The target is a bacterial polyketide cyclase: MPHPVRTLTVNIERSCETVAVFLAEPLNFPAWATGLASGIAPGTQGSGAAPDEWIAEAPQGAVFVRFSPANPFGIADHWVRLPDDTVVYVPLRAMRNGSGTTVALTLFRLPGMDDAQFEADAQWVQRDLAKLKTVLESAAA

The starting design is a 64-residue minibinder: MSEYERYAGDREALEKLAKRLAKRFRNPALAEHQLKIVRRALREGDIKSLERAFKAMEALAKPR

Structure prediction before any mutation:
């Protein structure tokens, strides 16, 4: 059975190529994604991270994150592995829209999450997407 | 070929390139963030991180 879903979007007045390249760098996530990471680093031997995982300092504590491989399609999907080994799939896409970009992030409601919690997560994502817009639109002239 | 690829393996040249790219930014906080990524990757010898960081800086330095 599909879970409840929300897709949140933002329009950014920068080229899709620029936005996609920015999102493709895991070290840039702390610059805008406050719901995921105040800091992020590659996983280390003995940390519990898989070879391709990063360790993110999330608001609820450390999590592991795997990112999409390099691709030409604006895909910045990531998989967040929680301490109980639950994996949360987070689709994140940059799409050409005229001379600018639409960025979309999809949230699936986790098992055991009520509607108020899900709405709070969506509101946090919307604030983070607004920050992404501000960061990218203020980068260069 | 990107300017990064031209200077791959030359730490001093890459640091100068990063500073030159950062001067093109209107946002000083973002420029400093990108420079920190490059400096960390140079210190650690992290080639994949360097490639990603310079790709991002070159894209961000382009006019809107």
């Amino acid at each position: 059975m599909p879970h409840p879903v929300r897709t949140l979007t933002v329009n950014i007045e920068r080229s899709c190529e620029t936005v996609a390249v920015f999102l493709a760098e895991p070290l840039n996530f702390p610059a805008w994604a406050t719901g995921l990471a105040s800091g992020i680093a590659p996983g280390t031997q003995g940390s519990g991270a898989a070879p391709d995982e990063w360790i993110a300092e999330a608001p609820q504590g450390a999590v592991f994150v795997r990112f999409s491989p390099a691709n030409p399609f604006g895909i910045a999907d990531h998989w967040v592995r929680l301490p109980d080994d639950t994996v949360v799939y987070v689709p994140l896409r940059a799409m050409r829209n005229g001379s600018g970009t639409t960025v979309a992030l999809t949230l699936f409601r986790l098992p055991g999450m009520d509607d108020a919690q899900f709405e709070a997560d969506a509101q946090w994502v919307q604030r983070d997407l607004a920050k992404l817009k501000t960061v990218l639109e203020s980068a260069a002239a | 070929m990107s300017e990064y690829e031209r200077y791959a393996g030359d730490r001093e040249a890459l640091e100068k390139l990063a500073k030159r790219l950062a001067k093109r930014f209107r946002n000083p906080a973002l420029a400093e963030h990108q420079l920190k990524i490059v400096r960390r990757a140079l210190r650690e010898g992290d080639i994949k991180s360097l490639e990603r960081a310079f790709k991002a800086m070159e894209a961000l330095a382009k006019p809107r």

The site is mostly helical and joins two stretches of the target, one from about Arg14 to Asn28 and the other from Val135 to the C-terminus. Binder helix 3 sets Leu30 against target Val135 and Ala139, and His33, Gln34 and Ile37 against target Leu27 and Asn28. Helix 4 lays Lys55, Ala59 and Leu60 across target Thr18, Val21 and Phe22, while its Arg52 pairs with target Glu25. The binder loop at Arg26 and Asn27 follows the target's C-terminal end, and the binder's own tail reaches target Glu13 and Arg14.

All structures and binding effects here are predictions, and experiments might show something different.

## Trial 1: R26I and R52Y

Together, R26I and R52Y are computed to be unfavorable. In the starting design, binder Arg26 makes a backbone hydrogen bond with target Ala139 and rests on Ala140 and Ala141, while binder Arg52 forms the salt bridge to target Glu25. The variant cannot be placed reliably on the target. Losing the charge pair is a plausible cost, but the effects of the two mutations cannot be separated.

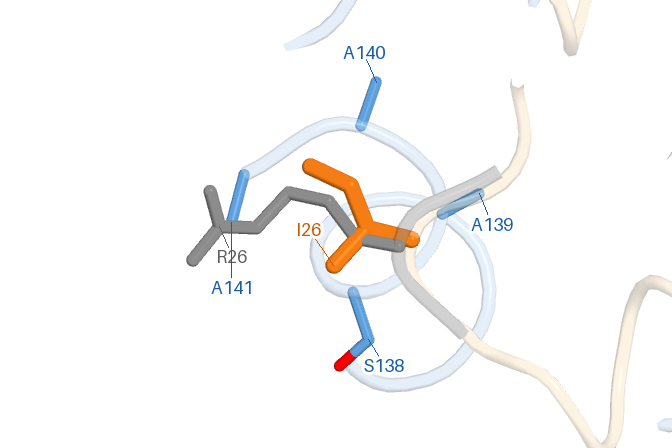
R26I near target Ser138 to Ala141, with the old side chain in gray, the new one in orange and target residues in blue. Only one of the repeated predictions is pictured each time, with dashes for its possible hydrogen bonds; a bond that most other predictions lack is treated as absent in the text.

## Trial 2: I37M

I37M, in helix 3, is computed to be unfavorable. Binder Ile37 sits against target Leu27, and with methionine there is no dependable binding geometry to inspect. Both side chains are hydrophobic, so the compact, branched shape of isoleucine may matter.

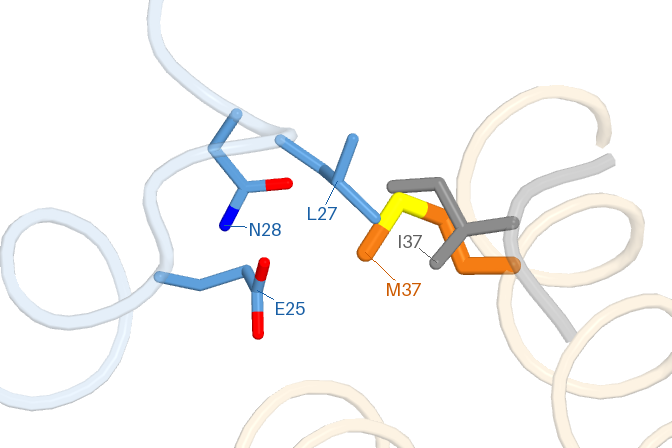
I37M beside target Glu25, Leu27 and Asn28.

## Trial 3: N27Q

The computed effect of N27Q is unfavorable. Binder Asn27, in the loop before helix 3, lies against target Ser138 and hydrogen bonds to it, including backbone to backbone. Glutamine carries the same amide one carbon farther out and might overshoot this close fit, though the variant's placement is too uncertain to tell.

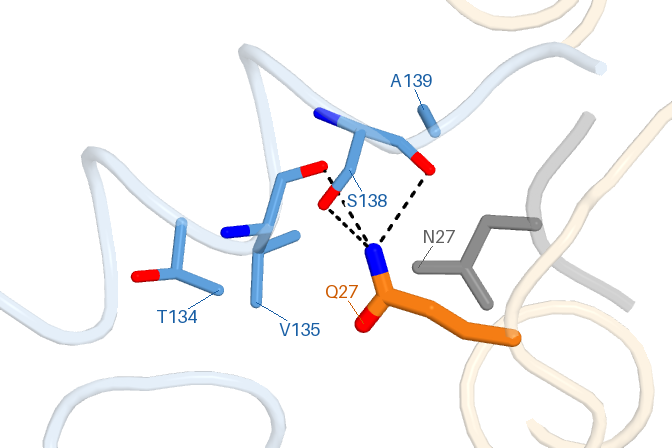
N27Q with target Thr134, Val135, Ser138 and Ala139.

## Trial 4: F25W

Enlarging a loop aromatic with F25W is computed to be unfavorable. Binder Phe25 only grazes target Ala139, and the tryptophan variant finds no well-defined position on the target. So marginal a contact does not explain the result.

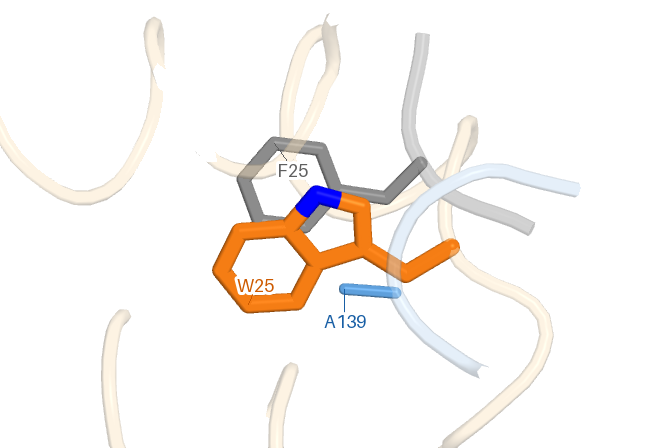
F25W next to target Ala139.

## Trial 5: L60M

L60M is computed to be unfavorable, so the starting sequence remains the working design. Binder Leu60, on helix 4, contacts target Phe22 and Ala139, bridging the two stretches of the site. The methionine complex is not predicted with confidence; a more flexible chain may fill this space less well.

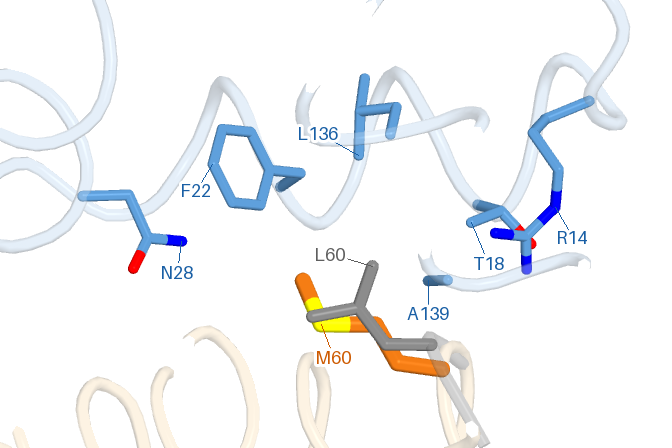
L60M among target Arg14, Thr18, Phe22, Asn28, Leu136 and Ala139.

## Trial 6: A56N

A56N is computed to be strongly favorable and enters the working design. Binder Ala56, on helix 4, scarcely reaches target Val21 and Asn28. Asparagine packs against Val21 and hydrogen bonds to Asn28, and nearby, binder Ile37 gains contact with target Glu25. The likely explanation is that a small amide fills unused space while giving a polar target side chain a partner.

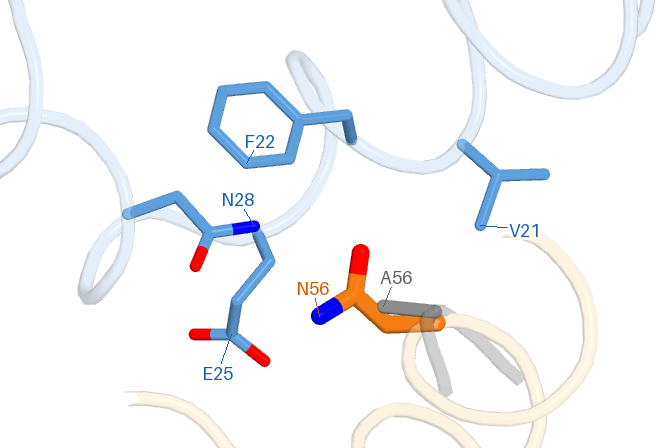
A56N with target Val21, Phe22, Glu25 and Asn28.

## Trial 7: P63M

For P63M, in the binder's tail, the computed result is strongly unfavorable. Pro63 just brushes target Arg14 and Ala141, whereas methionine settles against target Thr18 and the whole binder shifts. Binder Arg26, His33 and Arg52 pick up target Ser138, Pro30 and Trp54, respectively, while binder Arg26, Leu30 and Ile37 lose target Ala140, Ala139 and Glu25. Proline's rigidity may help hold the tail in a useful position, a benefit the new contacts apparently do not replace.

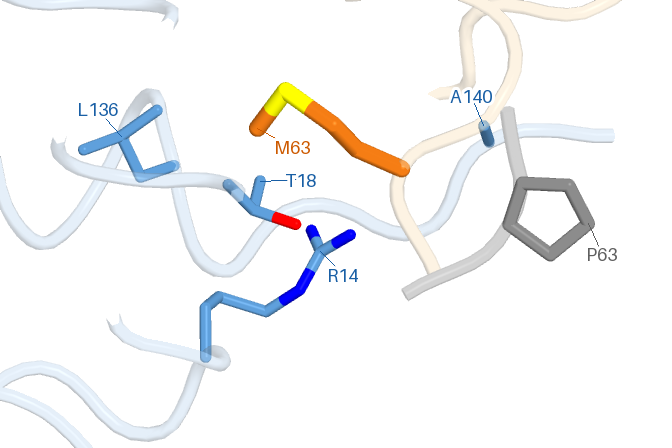
P63M with target Arg14, Thr18, Leu136 and Ala140, the old binder laid onto the new pose.

## Trial 8: N56S

Shortening the side chain with N56S is computed to be strongly unfavorable. Serine makes only glancing contact with target Val21, Phe22 and Asn28. The packing on Val21 and the hydrogen bond to Asn28 disappear, as does the contact of binder Ile37 with target Glu25. Polarity seems insufficient without asparagine's reach, and Asn56 stays.

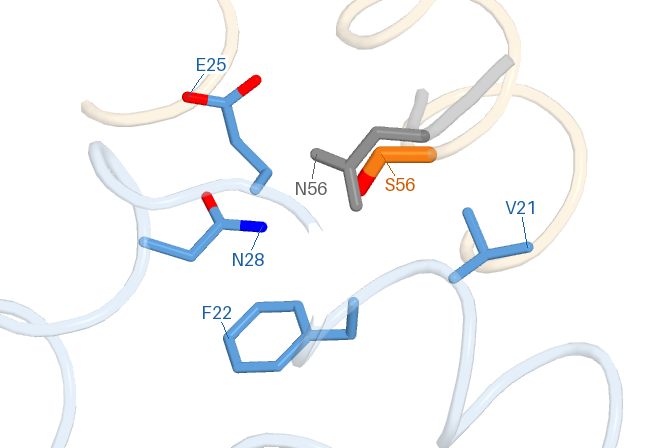
N56S beside target Val21, Phe22, Glu25 and Asn28.

## Trial 9: K48A and K62R

The pair K48A and K62R is computed to be favorable, and both are carried forward. Binder position 48, on helix 4, has no persistent target contact as either residue, and position 62 in the tail keeps its backbone hydrogen bond to target Arg14.

The visible changes lie elsewhere. Binder Asn27 gains a hydrogen bond to the backbone of target Val135, and binder Leu30 trades target Ala139 for Phe22. Binder Arg26 loses its hold on target Ala139 and Ala140 and approaches the like-charged target Arg14. This mixed exchange offers no clear explanation, and neither mutation can be credited from this trial.

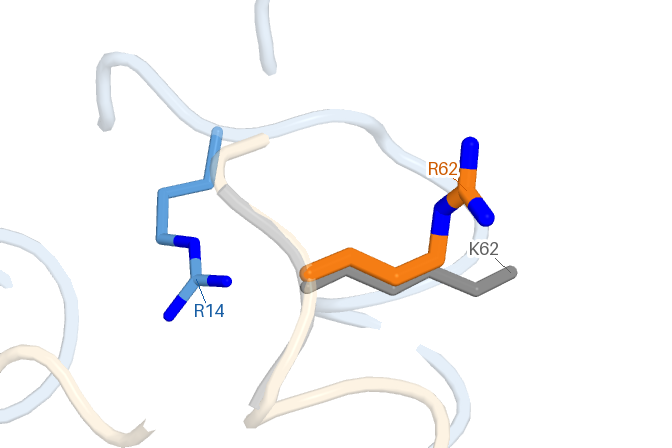
K62R next to target Arg14.

## Trial 10: R24K

R24K is computed to be neutral and is not kept. Binder Arg24, on helix 2, makes no lasting contact, and lysine only skims target Ala140 and Ala141. The contacts of binder Arg26, Asn27 and Leu30 revert to their arrangement before trial 9, which suggests that the two arrangements are about equally acceptable.

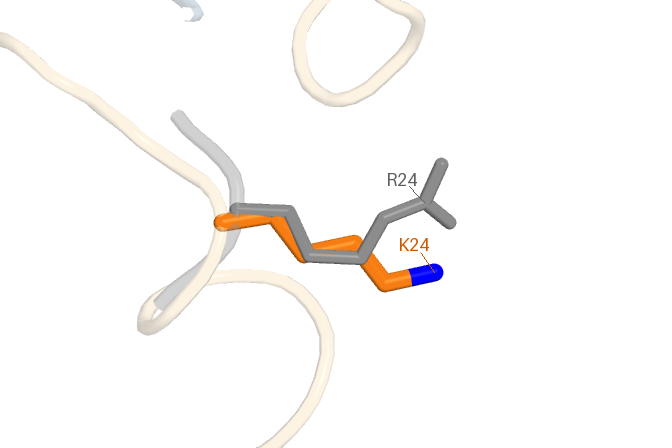
R24K, with no target residue close enough to be drawn.

## Trial 11: I37Y

An aromatic ring on helix 3, from I37Y, is computed to be strongly unfavorable. Where binder Ile37 has a defined contact with target Leu27, tyrosine yields no trustworthy complex. Taken with the methionine result, this suggests that longer or bulkier side chains fit poorly here.

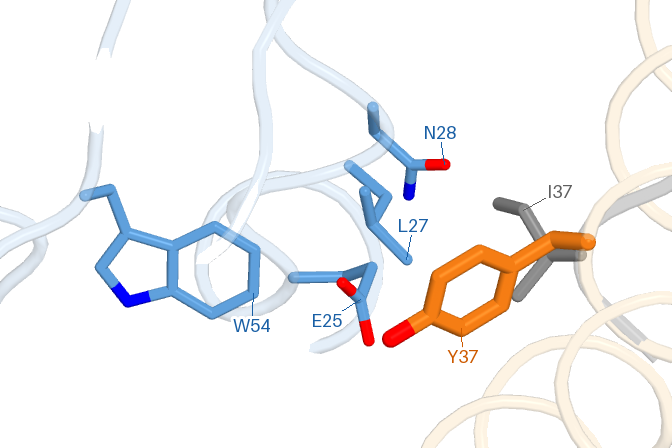
I37Y with target Glu25, Leu27, Asn28 and Trp54, the variant laid onto the earlier design's pose.

## Trial 12: Q34M

Q34M is computed to be favorable and joins the working design. Binder Gln34, on helix 3, hydrogen bonds to target Asn28, while methionine hardly touches that residue, so the contacts do not account for the gain. Perhaps binder Asn56 already satisfies Asn28, leaving the glutamine a polar group that is costly to take out of water for little return.

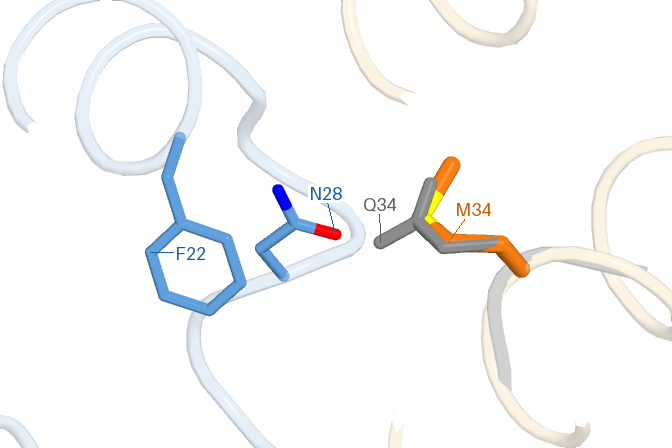
Q34M near target Phe22 and Asn28.

## Trial 13: R62K

The reversion R62K is computed to make essentially no difference, and Arg62 stays. In the current working design, binder Arg62 forms a salt bridge with target Glu17 as well as its backbone hydrogen bond to target Arg14. Lysine keeps only the backbone bond. The salt bridge therefore seems to add little, which cautions against assigning the gain in trial 9 to arginine.

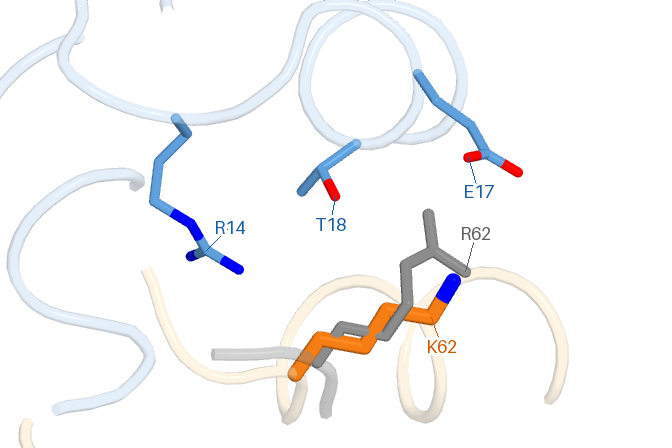
R62K with target Arg14, Glu17 and Thr18.

## Trial 14: R26P and N56H

Combining R26P with N56H is computed to be strongly unfavorable. By now binder Arg26 lies only loosely along target Glu137 to Ala140, but binder Asn56 packs against target Val21 and hydrogen bonds to both its backbone and target Asn28. The variant has no reliable docked position. A histidine ring may fail to reproduce the amide's bonds, or proline may distort the loop, or both.

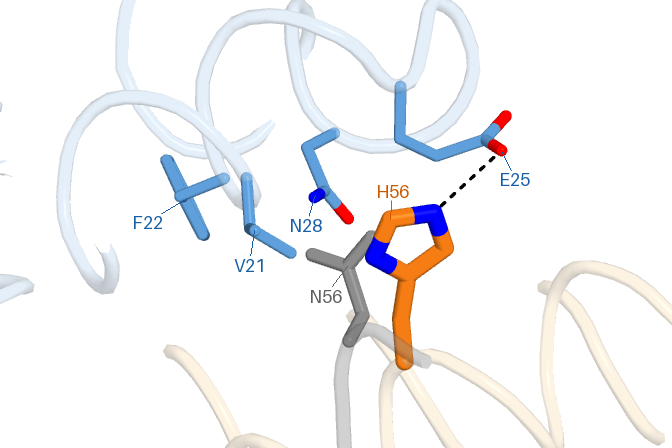
N56H among target Val21, Phe22, Glu25 and Asn28.

## Trial 15: S2T and I37A

The computed outcome of S2T with I37A is strongly unfavorable. Binder Ser2, near the N-terminus, has no stable contact, whereas binder Ile37 covers target Leu27. The variant's contacts are uncertain. An alanine too short to reach Leu27 is the likelier cause, although that mutation is not tested alone.

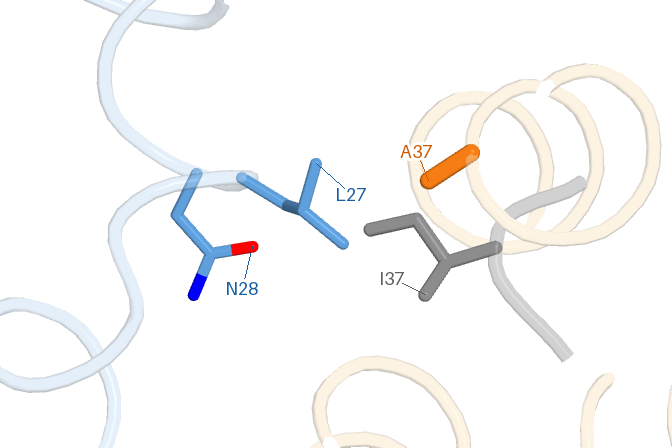
I37A beside target Leu27 and Asn28.

## Trial 16: N56F and L60Q

N56F and L60Q, both on helix 4, are together computed to be strongly unfavorable. Phenylalanine cannot make the side-chain hydrogen bonds that binder Asn56 offers target Val21 and Asn28. Binder Leu60 bonds through its backbone to target Arg14 and leans on target Phe22, a nonpolar ring that glutamine should suit less well. No convincing complex emerges, and either mismatch could be responsible.

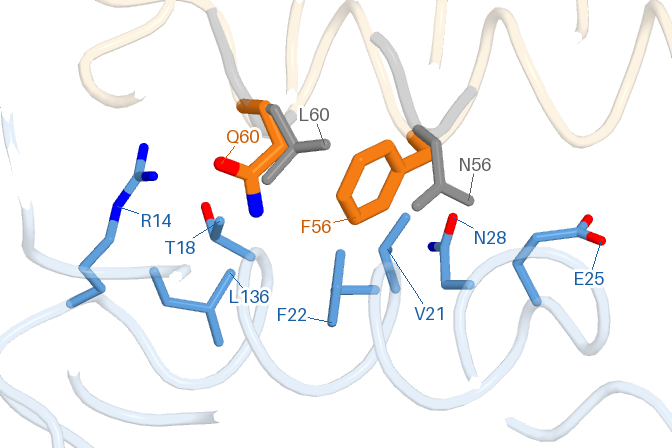
N56F and L60Q with target Arg14, Thr18, Val21, Phe22, Glu25, Asn28 and Leu136, the variant laid onto the earlier design's pose.

## The final design

The best design is the one from trial 12, carrying Q34M, K48A, A56N and K62R: MSEYERYAGDREALEKLAKRLAKRFRNPALAEHMLKIVRRALREGDIASLERAFKNMEALARPR

It is computed to be far more favorable than the start, and its interface is predicted with confidence.

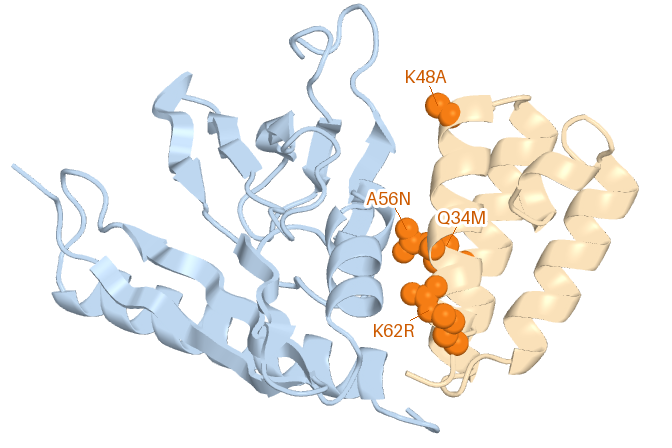
The whole final complex, with the target in pale blue, the binder in pale orange and the side chains that differ from the start as orange spheres.

## What this target wants

Above all, the predictions favor asparagine at binder position 56, where it reaches both target Val21 and Asn28. Alanine and serine appear too short, and histidine and phenylalanine fare badly, though each is seen only alongside another mutation.

Around this polar contact they favor hydrophobic side chains of the appropriate shape: binder Ile37 on target Leu27 and binder Leu60 on target Phe22, with methionine preferred to glutamine at position 34 when Asn56 is present. Binder Leu30, His33, Lys55 and Ala59 also contribute contacts but are never varied. At the edges, the favored design keeps the short amide of Asn27 against target Ser138, the positive Arg52 against target Glu25, and Pro63 in the tail. Arginine and lysine serve about equally at binder positions 24 and 62.

The predictions argue against resizing Ile37, lengthening Asn27, enlarging Phe25, or putting methionine at binder position 60 or 63.